Biochemist: How does a small helical protein grip a site where greasy side chains lie among exposed backbone groups and charged residues?

Structural biologist: It has to cover the hydrocarbon without stranding polar groups that give up their water. On our target, bacterial redox-active disulfide protein 2, that mixture spans loops, helices and strands. Every structure and outcome here is computed, so better means a higher predicted interface score, with no affinity measured.

Biochemist: The target sequence is: MEIKVLGIGCPNCQALEREVYNALAELGIAASVQKVKELEEITKHGVFVTPALVINGKVKAAGRVPSRAELKRIIQQEATG

The starting minibinder is: SKFYKFLKYLSKKDRDRFVDKMEDFVENYPEIFEKYEEKFDKSFEILIKFMEEDGDYTDKELKEIVDNLMMMMDLLVKKHQ

The predicted pose of the binder on its target:
């Protein structure tokens, strides 16, 4: 499972990354997590909104940091799909 | 357009700020705007989808989204100037 956190370095971008790691640890799921900070790379995902959560090439959240419970549901759904 | 649908979610203050910024961007940097217009429209489409599916974003979250979109416009100008 590949997870990308898109962000230009704002506090919410750092928070999303932290919450993703915490959610993965609570679920016991191994995933590749990449922080994407470059403007060109962010725009390739078709969004200018940061922070953004992309899992396996699909945008799952944009513009806010989901709750820990929401993140766990999102990650679990993508791990079983 | 998806832009006008997105504006309807914003407080009057944030809507006025964002409209002013977008008008300035289009007026002063039309070639940059044309290059990224589809990505902006896609970003608004994605945001609207999440707002409809996940419930209302708070005014604070929407303000932060607007701030980040406006920052992205500035970064695009800097990259192409």
């Amino acid at each position: 499972m590949e997870i990308k956190v898109l962000g230009i370095g704002c506090p919410n971008c750092q928070a999303l990354e932290r919450e993703v790691y915490n959610a993965l640890a609570e679920l016991g799921i191994a995933a590749s997590v990449q922080k994407v900070k470059e403007l060109e790379e962010i725009t390739k995902h078709g969004v200018f909104v940061t922070p953004a959560l992309v899992i396996n090439g699909k945008v799952k959240a944009a513009g806010r940091v989901p709750s820990r419970a929401e993140l766990k549901r999102i990650i679990q759904q993508e791990a079983t799909g | 357009s998806k832009f006008y649908k997105f504006l309807k979610y914003l407080s009057k203050k944030d809507r006025d700020r964002f409209v002013d910024k977008m008008e300035d961007f289009v007026e002063n940097y039309p070639e940059i705007f044309e290059k990224y217009e589809e990505k902006f429209d896609k970003s608004f489409e994605i945001l609207i989808k999440f707002m409809e599916e996940d419930g209302d974003y708070t005014d604070k979250e929407l303000k932060e989204i607007v701030d980040n979109l406006m920052m992205m416009m500035d970064l695009l100008v800097k990259k192409h100037q």

What does asparagine 68 to serine do to this first template?

Structural biologist: Binder Asn68, in helix 4, hydrogen-bonds to the backbone of target Thr50. The mutant scores level with the template, which stays. Serine keeps that bond and rests against target Val49, so a shorter polar group seems sufficient.

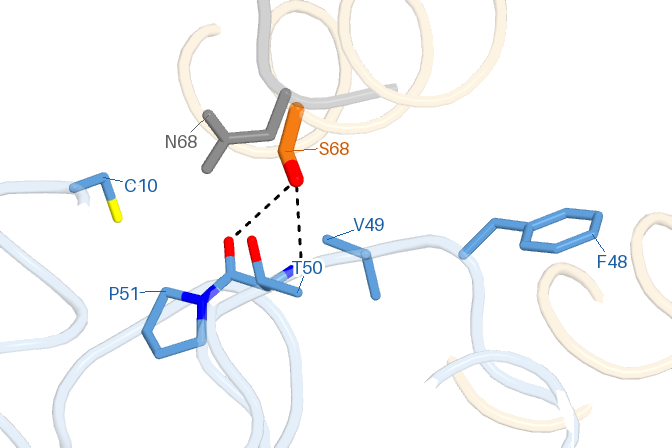
Asparagine 68 to serine near target Val49 and Thr50, with the old side chain gray, the new one orange and target residues blue. Throughout, dashed lines are the polar contacts of just the one model drawn; some don't hold up in repeat predictions, and the text doesn't count them.

Biochemist: And that substitution together with phenylalanine 40 to leucine?

Structural biologist: Binder Phe40, in helix 3, lies against target Phe48, while Asn68 bonds to the target's Thr50 backbone. Predicted affinity increases, and this mutant becomes the template. Both contacts survive the substitutions. Since serine alone changes little, leucine probably makes the difference, perhaps by fitting more easily beside the target's ring.

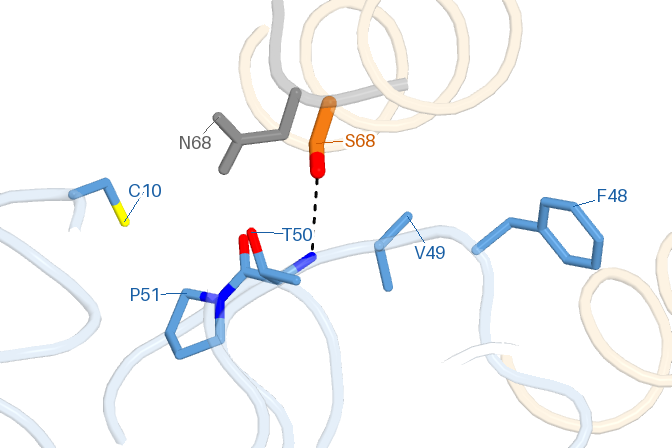
Asparagine 68 to serine beside target Phe48, Val49 and Thr50.

Biochemist: What about serine 43 to aspartate with leucine 47 to arginine?

Structural biologist: Both sit in helix 3. Ser43 nestles against target Val47 and Phe48 and bonds to that loop's backbone, while Leu47 touches target Val49. This mutant scores far below the template, with no reliable binding arrangement. Burying two charges against an uncharged loop is probably costly, though either substitution could be responsible.

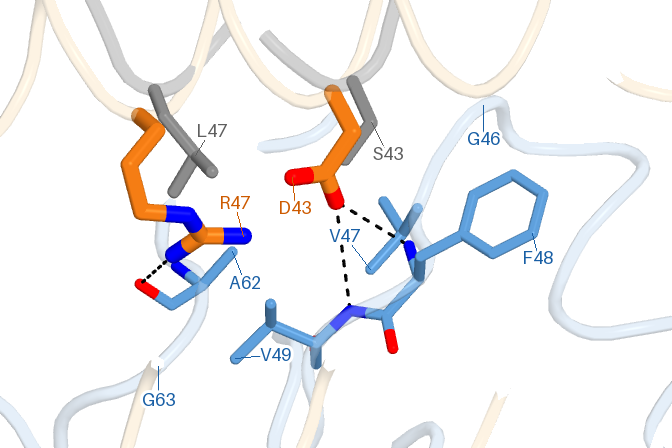
Serine 43 to aspartate and leucine 47 to arginine, with target Gly46 through Val49, Ala62 and Gly63.

Biochemist: Tyrosine 57 to arginine, plus leucine 75 to proline?

Structural biologist: Tyr57, in a binder loop, leans on target Arg64 and hydrogen-bonds to it; Leu75, in helix 4, meets target Leu39. Predicted affinity decreases sharply, and the binder cannot be placed with confidence. Arginine might repel Arg64, and proline, lacking a backbone amide hydrogen, might break the helix. The pair cannot separate those causes.

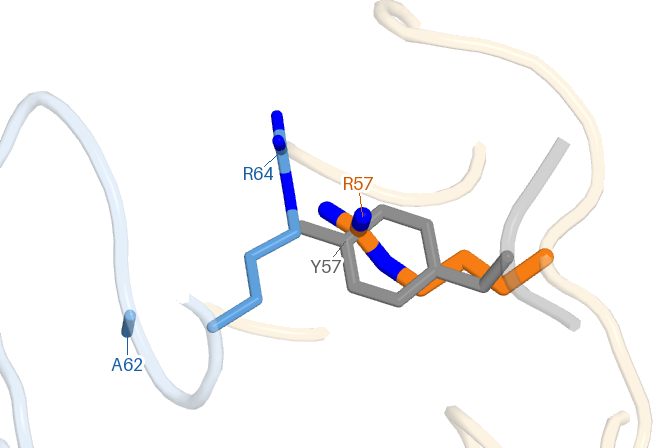
Tyrosine 57 to arginine near target Ala62 and Arg64.

Biochemist: How do lysine 42 to glutamine and leucine 76 to alanine fare?

Structural biologist: Lys42, in helix 3, touches target Gly46, and Leu76, in helix 4, contacts target Leu39 and Phe48. The mutant scores above the template and replaces it. Gln42 still meets Gly46, while Ala76 only grazes the leucine's partners. Binder Tyr36 gains contact with target Leu39 and Thr43, and binder Lys39 bonds to the Thr43 backbone. Less bulk may let the helices settle differently, but removing a charge could also contribute.

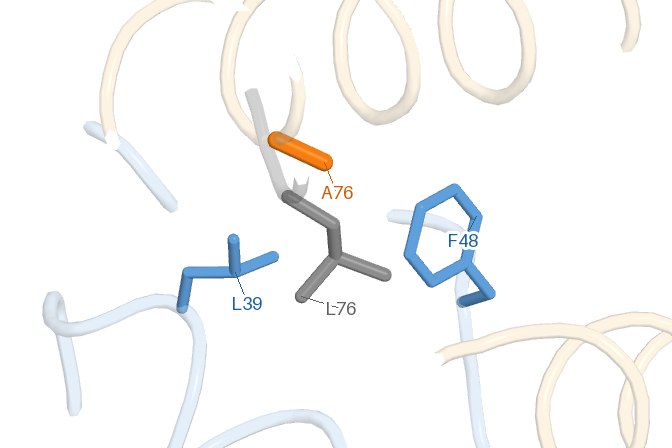
Leucine 76 to alanine opposite target Leu39 and Phe48.

Biochemist: From there, glutamine 42 to methionine with methionine 72 to leucine?

Structural biologist: Gln42 touches target Gly46; Met72, in helix 4, reaches target Ile8, Leu39, Phe48 and Thr50. Predicted affinity holds steady, so the template stands. Met42 keeps the glycine contact, and Leu72 trades Thr50 for Val49, apparently covering the hydrophobic patch about as well.

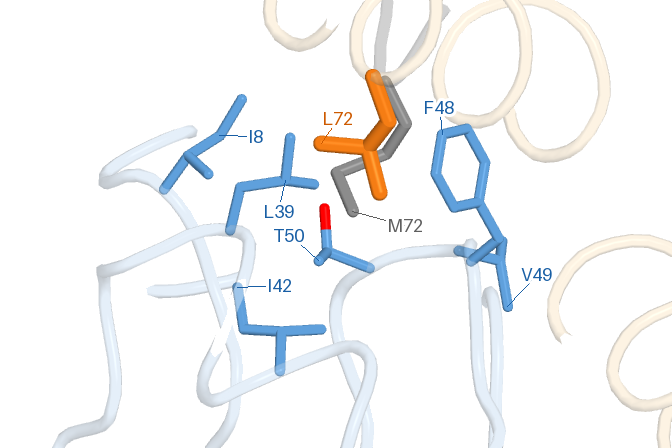
Methionine 72 to leucine among target Ile8, Leu39, Phe48, Val49 and Thr50.

Biochemist: What happens with leucine 47 to lysine alone?

Structural biologist: Binder Leu47 now rests on target Ala62. The result is a large decrease in predicted affinity. Lysine keeps that contact and even bonds to the Ala62 backbone, but one hydrogen bond probably cannot repay stripping water from a charge. That also fits the earlier mutant with arginine here.

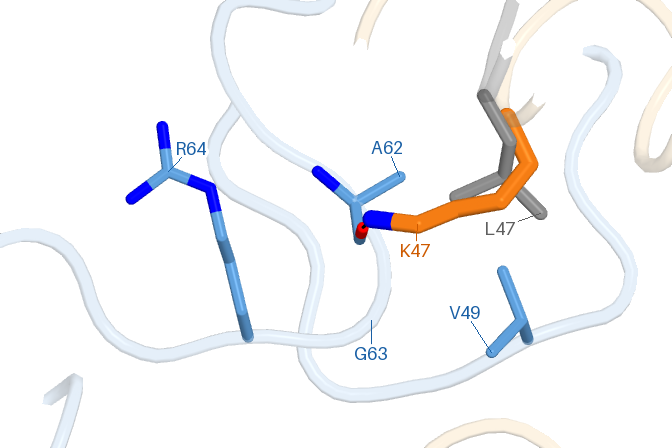
Leucine 47 to lysine near target Val49, Ala62, Gly63 and Arg64.

Biochemist: And methionine 71 to phenylalanine?

Structural biologist: Met71, in helix 4, lies against target Ile8. The two designs score about alike, and the template remains. The ring touches the same isoleucine, so extra bulk seems to add little. Elsewhere, binder Asp54 and Tyr57 lose their polar links to target Arg64, while Tyr57 gains one to the target's Ala62 backbone.

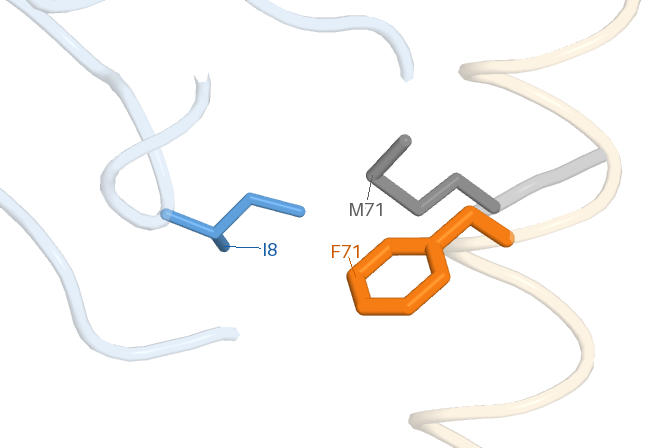
Methionine 71 to phenylalanine beside target Ile8.

Biochemist: Tyrosine 36 to leucine, combined with phenylalanine 50 to tyrosine?

Structural biologist: Both belong to helix 3. Tyr36 covers target Leu39, Glu40, Thr43 and Phe48, hydrogen-bonding to Glu40, while Phe50 lies along the target strand from Val59 to Ala62. The mutant scores well below the template, a large drop. Leu36 reaches only Phe48. Tyr50 bonds to the Val59 and Lys60 backbone but packs only against Ala61 and Ala62. Lost coverage at either position, or the cost of burying a hydroxyl, could explain it.

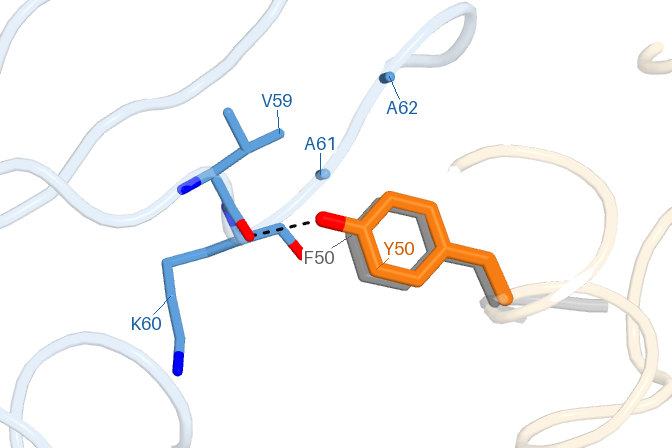
Phenylalanine 50 to tyrosine along target Val59 through Ala62.

Biochemist: What of leucine 69 to arginine with leucine 75 to methionine?

Structural biologist: In helix 4, Leu69 contacts target Val49, and Leu75 contacts target Ile8 and Leu39. Predicted affinity decreases. Met75 keeps both partners, while Arg69 lies against target Phe48 and Val49 and bonds to the Phe48 backbone. A charge in hydrophobic surroundings is the likelier culprit, though it is not isolated.

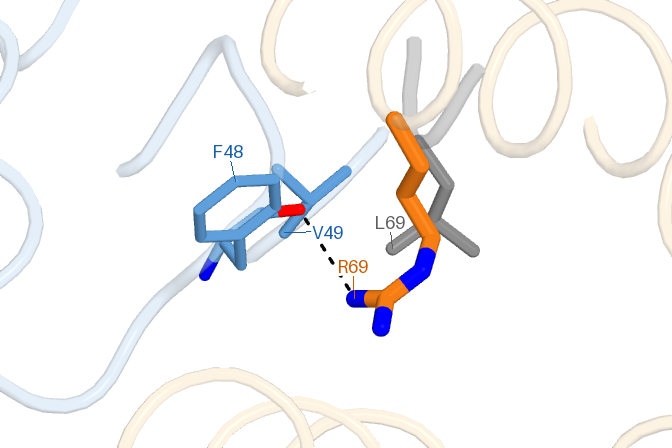
Leucine 69 to arginine beside target Phe48 and Val49.

Biochemist: Suppose we take tyrosine 36 to tryptophan and tyrosine 57 to phenylalanine.

Structural biologist: Tyr36 spreads over the target's Leu39 to Phe48 region and bonds to Glu40; Tyr57 rests on and bonds to target Arg64. This pair scores below the template. Both new rings preserve the packing but lose the hydrogen bonds, suggesting that at least one hydroxyl is useful, unless tryptophan is simply too bulky.

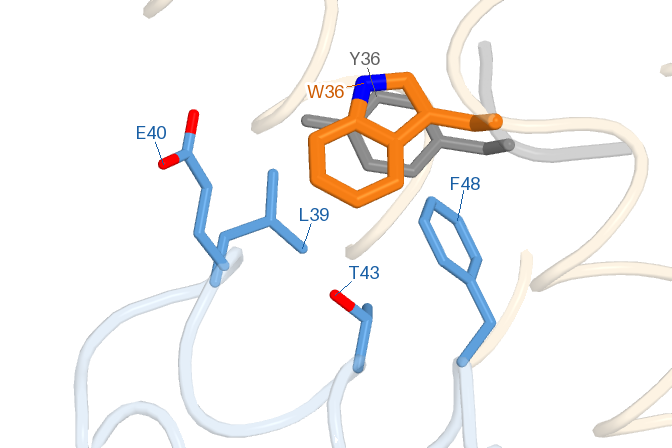
Tyrosine 36 to tryptophan near target Leu39, Glu40, Thr43 and Phe48.

Biochemist: And aspartate 54 to glycine with glutamate 64 to serine?

Structural biologist: Asp54, in helix 3, forms a salt bridge with target Arg64 but also sits near target Glu70. Glu64, in helix 4, hydrogen-bonds to target Asn12. Predicted affinity is essentially unchanged, leaving the template in place. Gly54 has no lasting contact, and Ser64 just brushes Asn12. Relief from Glu70's like charge may offset the lost bridge.

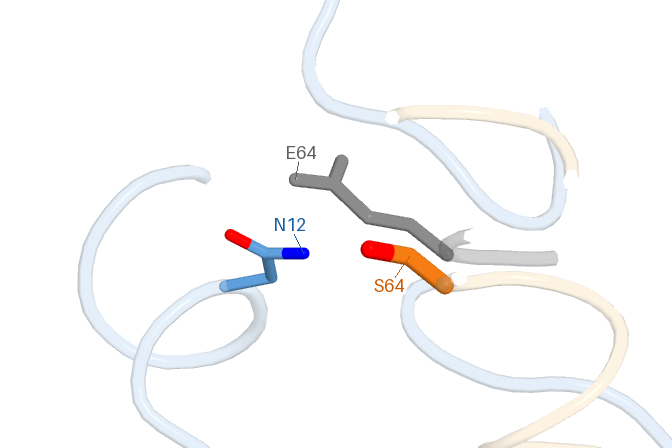
Glutamate 64 to serine near target Asn12.

Biochemist: How about phenylalanine 50 to tryptophan?

Structural biologist: Binder Phe50 covers target Val59 through Ala62. The mutant scores on a par with the template and is not kept. Tryptophan spans the same stretch, so there appears to be room for a larger ring, although binder Ser43 and Leu47 lose some packing.

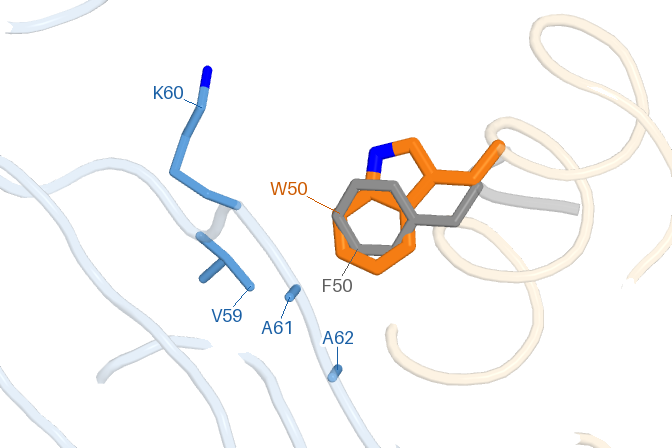
Phenylalanine 50 to tryptophan against target Val59 through Ala62.

Biochemist: Glutamate 64 to serine by itself?

Structural biologist: Binder Glu64 bonds to target Asn12. Predicted affinity hardly moves, and the template stays. This time serine makes the hydrogen bond too. With similar outcomes whether or not it forms, that bond probably contributes little.

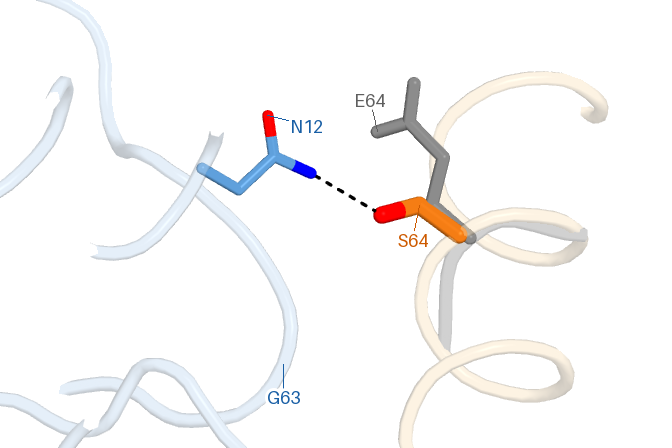
Glutamate 64 to serine with target Asn12 and Gly63.

Biochemist: What does lysine 39 to arginine do?

Structural biologist: Binder Lys39, in helix 3, touches target Thr43 and bonds to its backbone. Predicted affinity increases, making this the new template. Arginine forms a salt bridge with target Glu40 and hydrogen-bonds to both the Glu40 backbone and Thr43. Its broad guanidinium group probably serves several acceptors at once more readily than lysine's amine can.

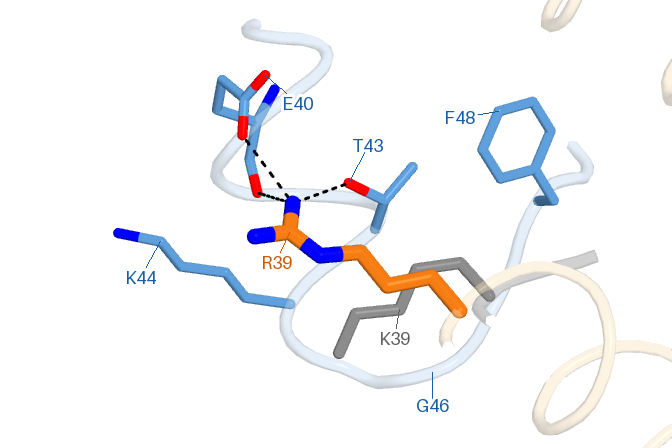
Lysine 39 to arginine near target Glu40, Thr43 and Lys44.

Biochemist: And lysine 63 to glutamate?

Structural biologist: Lys63, in helix 4, has no persistent target contact. The mutant scores much the same, so the template is retained. Glutamate finds no partner either, presumably leaving the reversed charge in water.

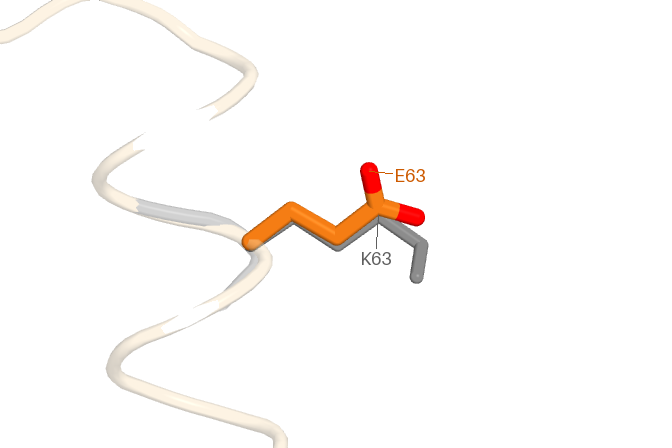
Lysine 63 to glutamate, with no target residue near enough to draw.

Biochemist: What if we revert leucine 40 to phenylalanine?

Structural biologist: Binder Leu40 sits against target Phe48. The reversion scores below the template. Phenylalanine still touches Phe48, but binder Met73 no longer does, so the ring may crowd out neighboring packing. This agrees with the earlier gain when leucine came in.

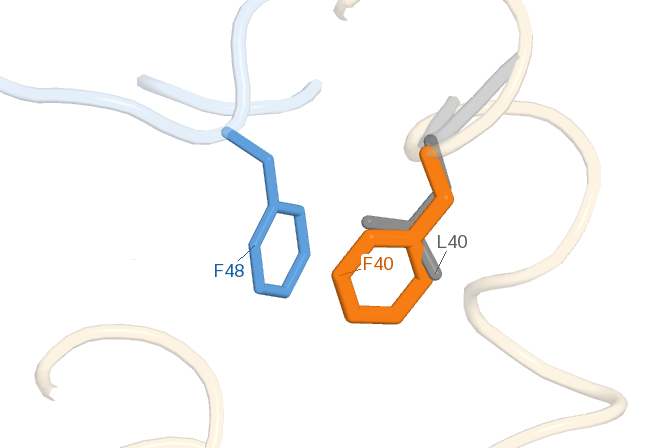
Leucine 40 to phenylalanine beside target Phe48.

Biochemist: Tyrosine 29 to histidine, along with isoleucine 46 to threonine?

Structural biologist: Tyr29, in a binder loop, makes no steady target contact; Ile46, in helix 3, touches target Gly46 and Val47. Predicted affinity shows no real change, and the template stands. His29 stays clear of the target and Thr46 only skims it, suggesting that the isoleucine's packing is dispensable.

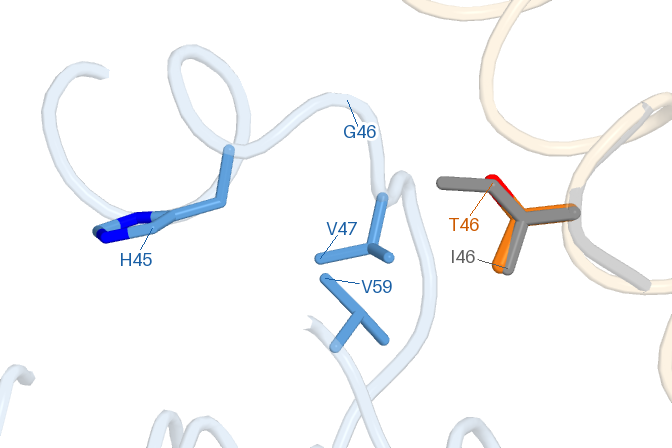
Isoleucine 46 to threonine near target Gly46, Val47 and Val59.

Biochemist: Which design comes out best overall?

Structural biologist: The one carrying lysine 39 to arginine, phenylalanine 40 to leucine, lysine 42 to glutamine, asparagine 68 to serine and leucine 76 to alanine. It scores far above the start, with a confidently predicted interface.

Its sequence is: SKFYKFLKYLSKKDRDRFVDKMEDFVENYPEIFEKYEERLDQSFEILIKFMEEDGDYTDKELKEIVDSLMMMMDLAVKKHQ

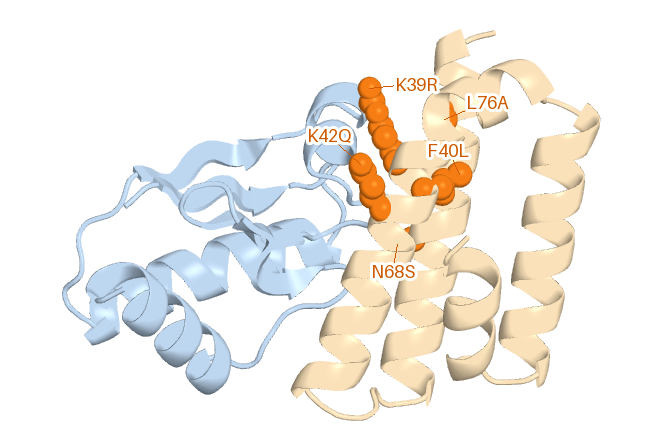
The final complex, with the target pale blue, the binder pale orange and side chains that differ from the start as orange spheres.

Biochemist: So what does this target want from a binder?

Structural biologist: The predictions favor a hydrophobic center around target Phe48 and Val49, supplied by binder Leu40, Leu47, Leu69 and Met72, with leucine preferred over phenylalanine at 40. Small polar Ser43 and Ser68 satisfy the target loop's backbone. Binder position 50 suits phenylalanine or tryptophan across the strand, and Met71 and Leu75 cover target Ile8.

At the rim, they favor binder Arg39 and Tyr36 facing target Glu40, and Tyr57 beside target Arg64, though the tyrosines' separate contributions are unresolved. Gln42 and Ala76 are favored as a pair, while binder positions 29, 46, 54, 63 and 64 look tolerant.

The clearest thing to avoid is positive charge at binder position 47, even when it gains a hydrogen bond. On evidence from double mutants only, the predictions also discourage charge at 43 or 69, arginine at 57, proline at 75, and leucine at 36 together with tyrosine at 50.